The target is an MmcQ/YjbR family DNA-binding protein from Lactobacillales.

Target sequence: MTEKELIQIVIDETGGFLDHPFNGGSSHEKINWNIIRHHRNRKILAMVFIKDDHLLINLKLSPEHGEFARKLRGVEPGYHMNKTHWNTIDVNHCDVQPQELVGMIRESSALTEK

Starting binder sequence: MAAEILQQILELKKQMKKSASPSERRKLRRQIKKLLRKLAEEGFTEEEVEKIFNDPDYDIHDLLFEVIMFLRKNAARSPDIKAAIEEVMDFLDQ

Nothing here is measured in a lab: every structure and binding outcome is a computational prediction.

## Trial 1

Can a binder with alanine in place of Asp57, tyrosine in place of Asp59 and tyrosine in place of Asp93 out-bind the starting design?

Prediction: No, it falls short. Neither version settles into a reliable position on the target, so contacts cannot explain the difference. The starting sequence remains the working design.

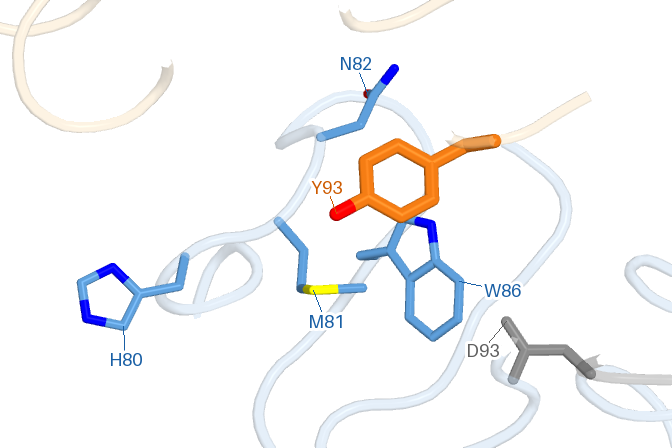
Tyrosine (orange, new) in place of Asp93 (gray, old) near target His80, Met81, Asn82 and Trp86 (blue), with the old binder overlaid on the new pose. Throughout, dashed lines are the polar contacts of just the one model drawn; a bond that most other predictions lack is treated as absent in the text.

## Trial 2

How do glutamate in place of Tyr58 and leucine in place of Met89 affect binding?

Prediction: Favourably, binding improves. A defined pose emerges, with Glu58, in a binder loop, forming a salt bridge to target Lys43, and Leu89, in helix 5, resting against target His80. Either could help anchor the binder, and both mutations are kept.

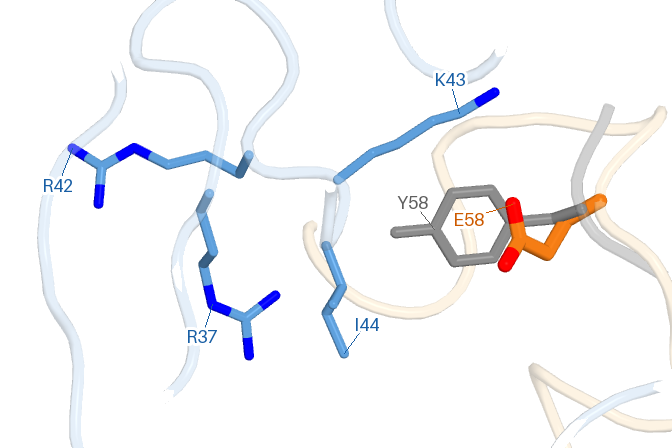
Glutamate in place of Tyr58, with target Arg42 and Lys43.

## Trial 3

Do proline in place of Phe65, tyrosine in place of Arg72 and asparagine in place of Lys73 undermine the working design?

Prediction: Yes, badly. The model can no longer place the binder reliably. All three sit in helix 4, where Phe65 nestles among target Phe22, Met47, His80 and Met81, Arg72 pairs with target Glu29, and Lys73 hydrogen-bonds to the neighbouring target loop. Proline may also distort the helix.

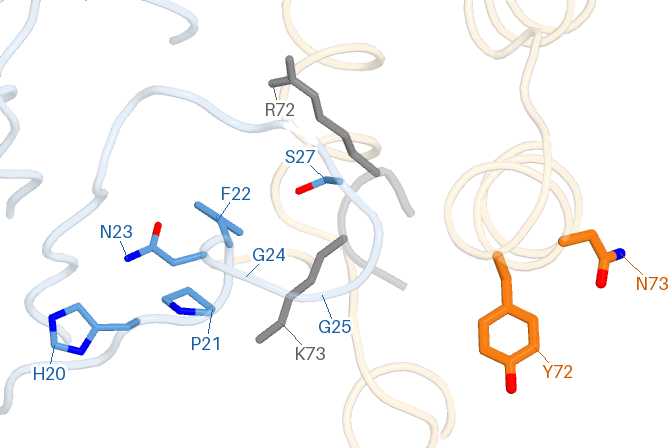
Tyrosine in place of Arg72 and asparagine in place of Lys73, overlaid on the earlier pose near target Phe22 and Asn23.

## Trial 4

Is binding better, worse or the same with valine in place of Thr45, threonine in place of Phe70 and arginine in place of Lys82?

Prediction: Better. Arg82, in helix 5, leans on target His28, which lysine only grazes, and binder His61 gains a hydrogen bond to the backbone of target His80. Position 45 stays off the target and position 70 still just brushes target Phe22. Arginine's broad tip may help, but all three carry forward together.

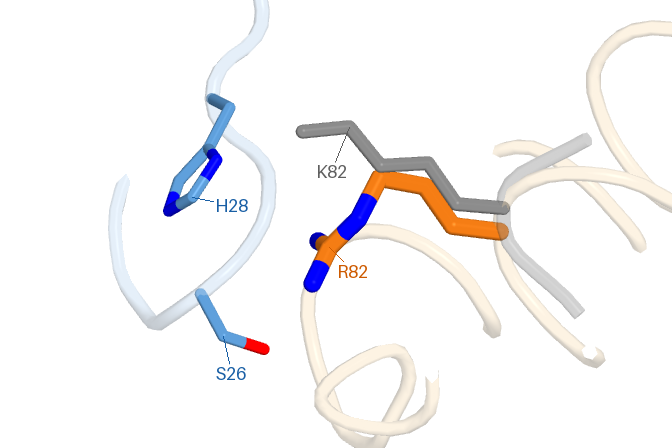
Arginine in place of Lys82, with target Ser26 and His28.

## Trial 5

Do phenylalanine in place of Asp62, valine in place of Ile81 and methionine in place of Leu92 improve binding?

Prediction: No, they make it much worse. Asp62, in helix 4, hydrogen-bonds to target Trp86 and the backbone of target Asn82. Phenylalanine touches target Ile44 and Met81 but cannot make those bonds, a plausible cause. Binder Asp59 also loses target Asn82, while positions 81 and 92 have little contact either way.

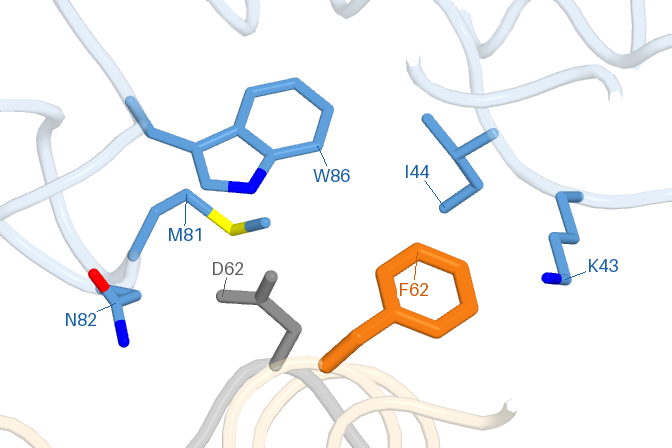
Phenylalanine in place of Asp62, with target Ile44, Asn82 and Trp86.

## Trial 6

Is the binder a weaker or stronger partner with glutamate in place of Asp59, proline in place of Thr70, leucine in place of Ala76 and methionine in place of Leu92?

Prediction: Much weaker, it appears. The pose shifts, and loop position 59 trades its hydrogen bond to target Asn82 for a salt bridge to target Lys43. Pro70, Leu76 and Met92 sit closer to target Phe22, Ser26 and His80 respectively, but a proline within helix 4 may cost more than that gains.

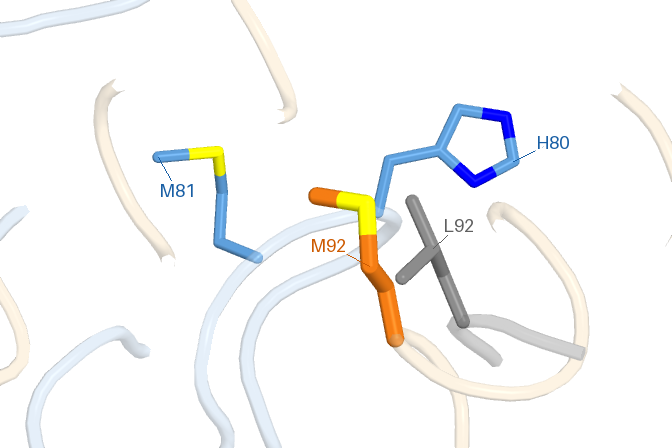
Methionine in place of Leu92, with target His80 and Met81.

## Trial 7

Can a binder with tyrosine in place of Met16, phenylalanine in place of Asp62 and asparagine in place of Asp93 out-bind the working design?

Prediction: No, it falls far short. No dependable pose remains. Position 62 again loses its polar side chain, and helix 5 loses the charge that pairs Asp93 with target Lys83. Met16 has no lasting contact to lose. Phe62 is a suspect, having now appeared in two steep declines.

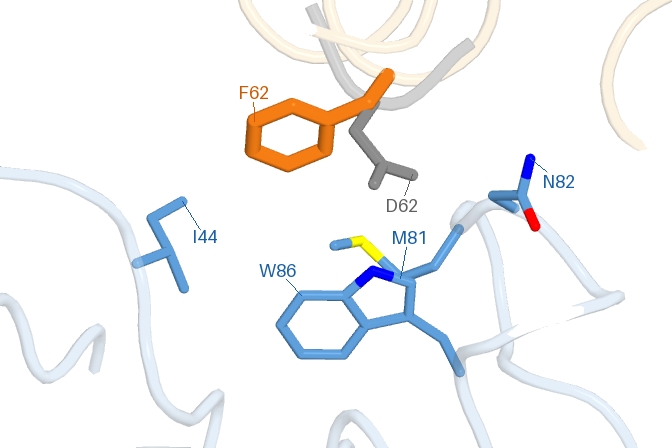
Phenylalanine in place of Asp62, with target Met81, Asn82 and Trp86.

## Trial 8

What is the effect on binding of aspartate in place of Glu48, isoleucine in place of Asp59 and lysine in place of Ala76?

Prediction: Strongly unfavourable. The binder's placement becomes uncertain. Glu48, in helix 3, forms salt bridges with target Arg37 and Arg42, which shorter aspartate may struggle to reach. Isoleucine cannot reproduce Asp59's hydrogen bond to target Asn82, while Ala76 has only slight contact to lose.

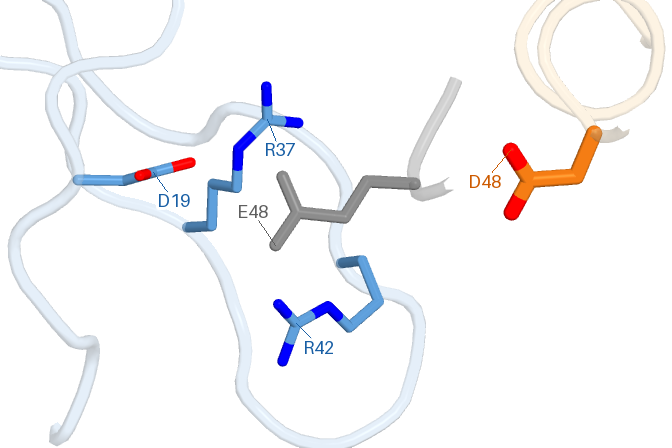
Aspartate in place of Glu48, overlaid on the earlier pose near target Asp19, Arg37 and Arg42.

## Trial 9

Do valine in place of Glu46, valine in place of Asp62 and glutamine in place of Lys73 undermine the working design?

Prediction: Yes, they do. Val62 still meets target Met81 and Trp86, but without hydrogen bonds, again suggesting that this site prefers a polar group. Gln73 keeps only target Phe22 of lysine's loop partners, and Val46 gives up a faint contact with target Pro21.

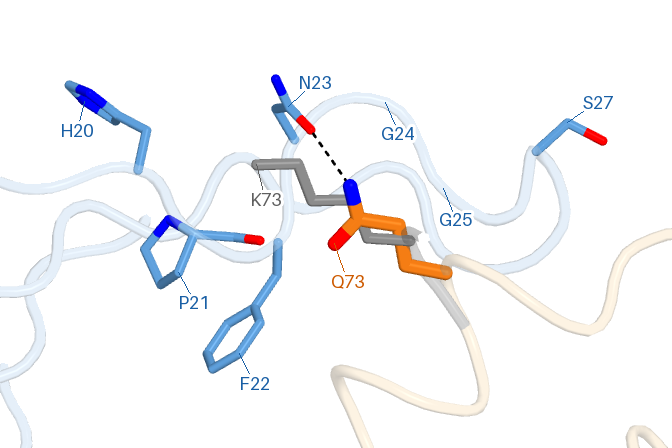
Glutamine in place of Lys73, with target Pro21, Phe22 and Asn23.

## Trial 10

Is binding better, worse or the same with alanine in place of Glu66, leucine in place of Arg82 and glutamate in place of Asp93?

Prediction: Far worse. Glu93 preserves the bonds to target His80 and Lys83, so suspicion falls on the others. Ala66, in helix 4, loses target Arg37 and Ile44 and hardly reaches target Phe22, while Leu82 lets go of target His28.

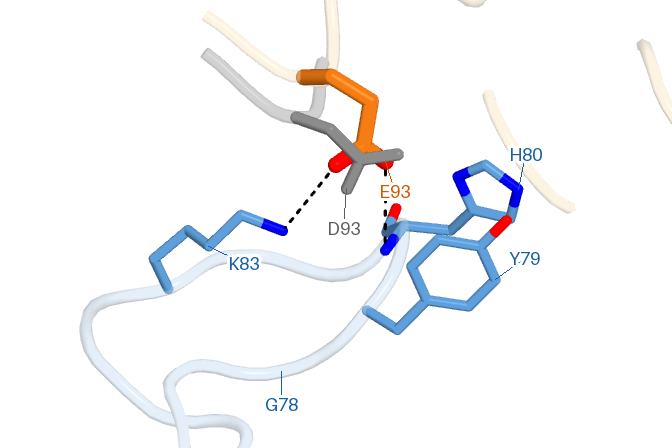
Glutamate in place of Asp93, with target His80 and Lys83.

## Trial 11

Do glutamine in place of Glu48, valine in place of His61 and threonine in place of Phe65 improve binding?

Prediction: No, they make it worse. Neutral Gln48 gives up the salt bridges to target Arg37 and Arg42, and Val61 loses histidine's hydrogen bonds to the target backbone. Thr65 bonds to the backbone of target His80 but no longer reaches target Phe22 or Met47, probably leaving that hydrophobic patch underfilled.

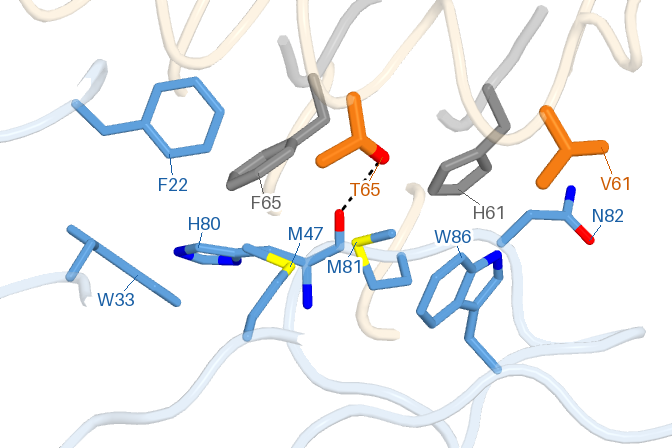
Valine in place of His61 and threonine in place of Phe65, with target Phe22, His80 and Met81.

## Trial 12

Is the binder a weaker or stronger partner with methionine in place of Glu46, valine in place of Ile52 and histidine in place of Phe65?

Prediction: Much weaker, it appears. The pose becomes unreliable. Glu46 and Ile52 only skim the target, which points toward position 65. Histidine keeps a ring but is smaller and more polar, likely a poor match for target Phe22, Met47 and Met81.

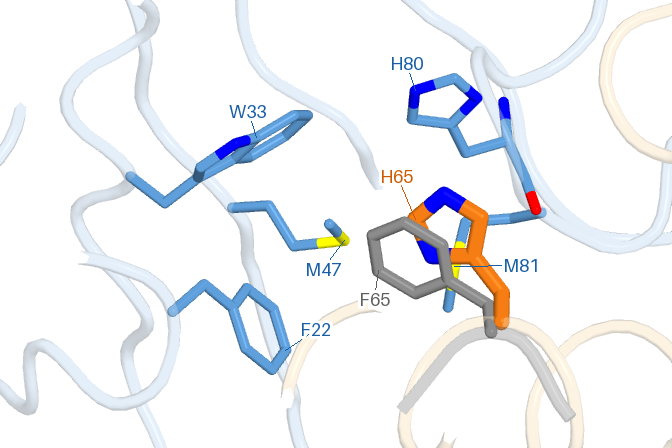
Histidine in place of Phe65, overlaid on the earlier pose near target Phe22, Met47 and Met81.

## Trial 13

Can a binder with glutamate in place of Gln8 and isoleucine in place of Arg77 out-bind the working design?

Prediction: No, it ties. Position 8, in helix 1, stays clear of the target, and loop position 77 loses only a glancing contact with target Ser26. Neither mutation is kept from this trial.

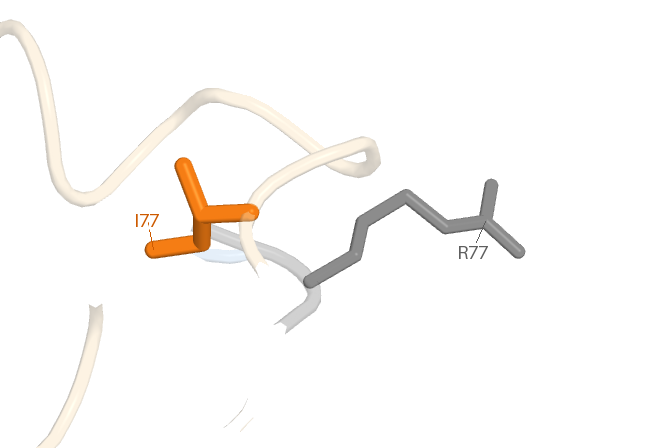
Isoleucine in place of Arg77, with the old binder overlaid on the new pose and no target residue close enough to draw.

## Trial 14

How do tyrosine in place of Phe53, alanine in place of Lys73 and phenylalanine in place of Leu92 affect binding?

Prediction: Favourably, binding improves. Unlike phenylalanine, Tyr53 engages the target, lying against its Lys43 and hydrogen-bonding to its Ile44 backbone. Phe92 settles against target His80, which leucine only brushes. Ala73 sheds some loop contacts but keeps target Phe22 and makes a backbone hydrogen bond with target Gly25. Binder Asp62 also gains a salt bridge to target Lys60. All three mutations are kept, their separate shares unknown.

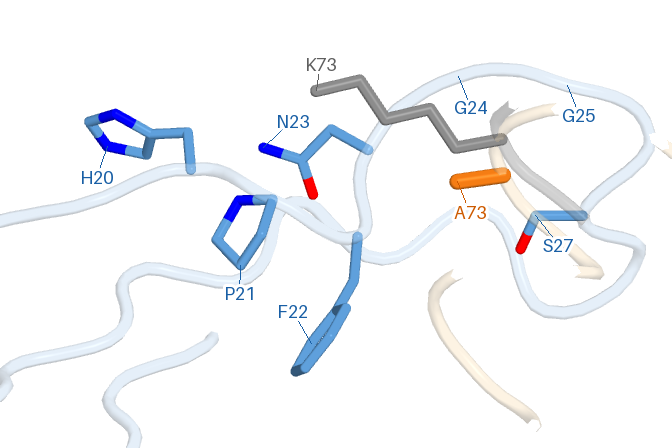
Alanine in place of Lys73, with target Phe22 and Gly25.

## Trial 15

Do leucine in place of Glu58, glutamate in place of Arg72 and arginine in place of Glu86 undermine the working design?

Prediction: Yes, severely. The pose shifts, and the salt bridges from position 58 to target Lys43 and from position 72 to target Glu29 disappear. Glu72 may even be repelled by its former partner. Position 86 only grazes target His28 with either charge.

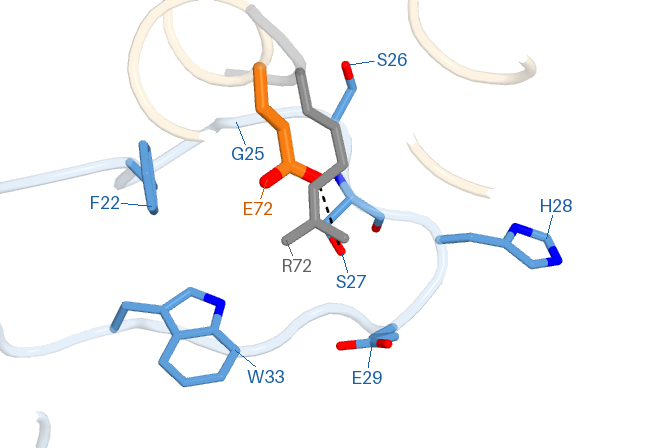
Glutamate in place of Arg72, with target Gly25, Ser27 and Glu29.

## Trial 16

Is binding better, worse or the same with proline in place of Glu47, methionine in place of Glu66, isoleucine in place of Arg77 and asparagine in place of Asp93?

Prediction: Better. Met66 gives up a salt bridge to target Arg37 but spans target Phe22 and Ile44, a surface that plausibly suits its long, nonpolar chain. Asn93 keeps the hydrogen bonds to target His80, swaps the salt bridge with target Lys83 for a hydrogen bond, and touches target Tyr79. Its presence here suggests it is not the main problem in trial 7. Pro47 and Ile77 make no lasting contact. All four carry forward.

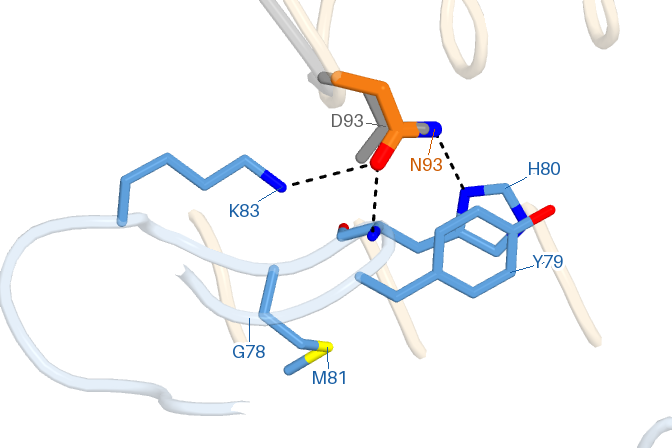
Asparagine in place of Asp93, with target Tyr79, His80 and Lys83.

## Trial 17

Do glutamine in place of Asp62 and lysine in place of Ala73 improve binding?

Prediction: No, they are roughly neutral. Gln62 stays against target Trp86 but loses the hydrogen bond to it and the salt bridge to target Lys60. Lys73 bonds to the backbone of target Pro21 instead of Gly25. The effects may cancel, or polarity at 62 may matter more than any particular bond. The working design stands.

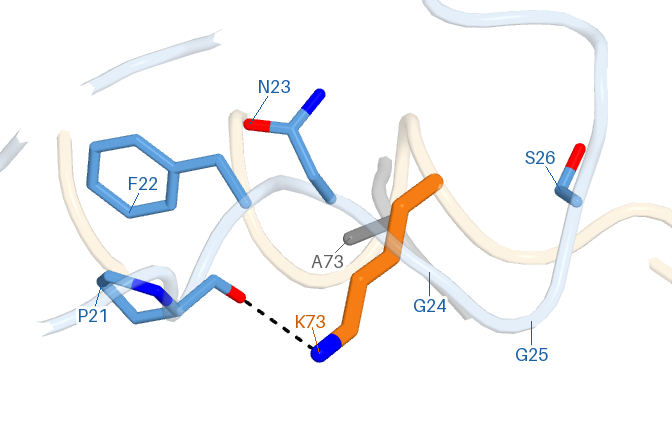
Lysine in place of Ala73, with target Pro21, Phe22 and Gly25.

## Trial 18

Is the binder a weaker or stronger partner with glycine in place of Arg72, lysine in place of Ala73 and proline in place of Ala75?

Prediction: Much weaker, it appears. Gly72 forfeits arginine's bonds to target Ser27 and Glu29. The pose shifts, and although Lys73 finds target Asp19, binder Phe65 and Met66 both leave target Phe22. Since Lys73 is tolerated elsewhere, the likelier causes are Gly72 or a loop stiffened by Pro75.

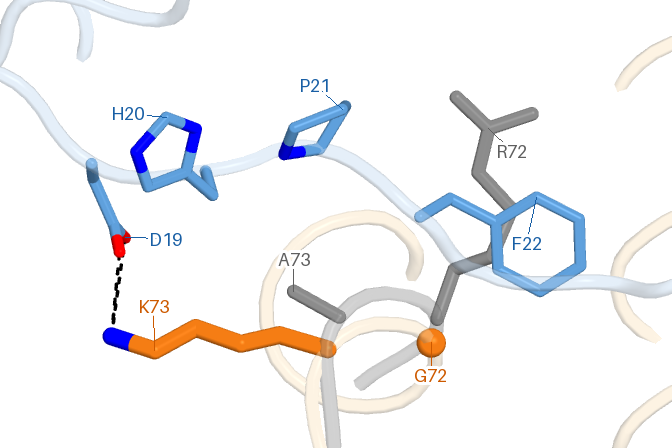
Glycine in place of Arg72 and lysine in place of Ala73 near target Asp19 and Phe22, with the old binder overlaid on the new pose.

## Trial 19

Can a binder with histidine in place of Glu58, alanine in place of Met66 and histidine in place of Leu89 out-bind the working design?

Prediction: No, it falls far short. No trustworthy pose survives. His58 lacks the negative charge for target Lys43, Ala66 is probably too small to cover target Phe22 and Ile44, and His89 brings polarity where leucine meets target His80. Any of them could contribute.

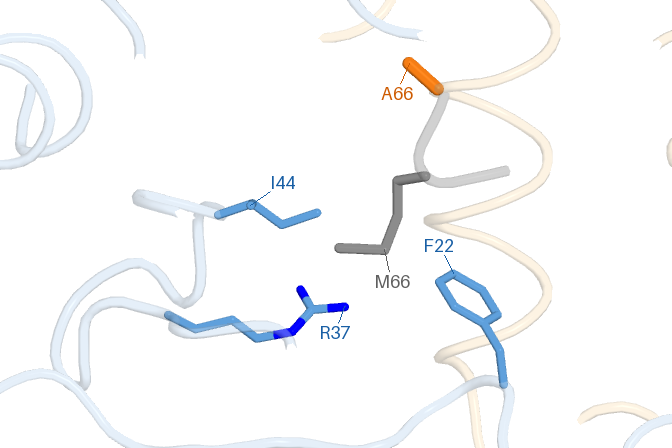
Alanine in place of Met66, with target Phe22, Arg37 and Ile44.

## What the target wants

The best design comes from trial 16 and accumulates the mutations of trials 2, 4, 14 and 16. It is predicted to bind far better than the start, with a confidently modelled interface.

Final binder sequence: MAAEILQQILELKKQMKKSASPSERRKLRRQIKKLLRKLAEEGFVEPEVEKIYNDPDEDIHDLLFMVIMTLRANAAISPDIRAAIEEVLDFFNQ

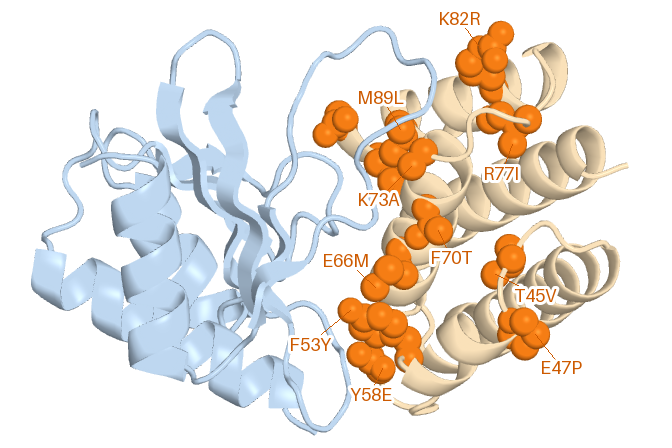
The final complex, with the target pale blue, the binder pale orange and side chains that differ from the start as orange spheres.

Because mutations come in groups, preferences at single positions are inferences. The predictions favor a hydrophobic centre on binder helix 4, with Phe65, Met66 and Met69 gathered around target Phe22. Position 65 seems to need a large nonpolar ring, and position 66 a long side chain. In helix 5, Leu89 and Phe92 flank target His80, while Asn93 hydrogen-bonds to it and to target Lys83.

Around that centre, the predictions favor matched polar groups: binder Glu58 for target Lys43, Arg72 for target Glu29, Asp59 and His61 for target Asn82, Tyr53 for the backbone of target Ile44, and a polar residue at 62 beside target Trp86. Binder position 73 accommodates either alanine or lysine.

They argue against nonpolar residues at binder position 62, smaller residues at 65, alanine at 66, prolines within helix 4, and giving up Glu48, Glu58, Asp59 or Arg72.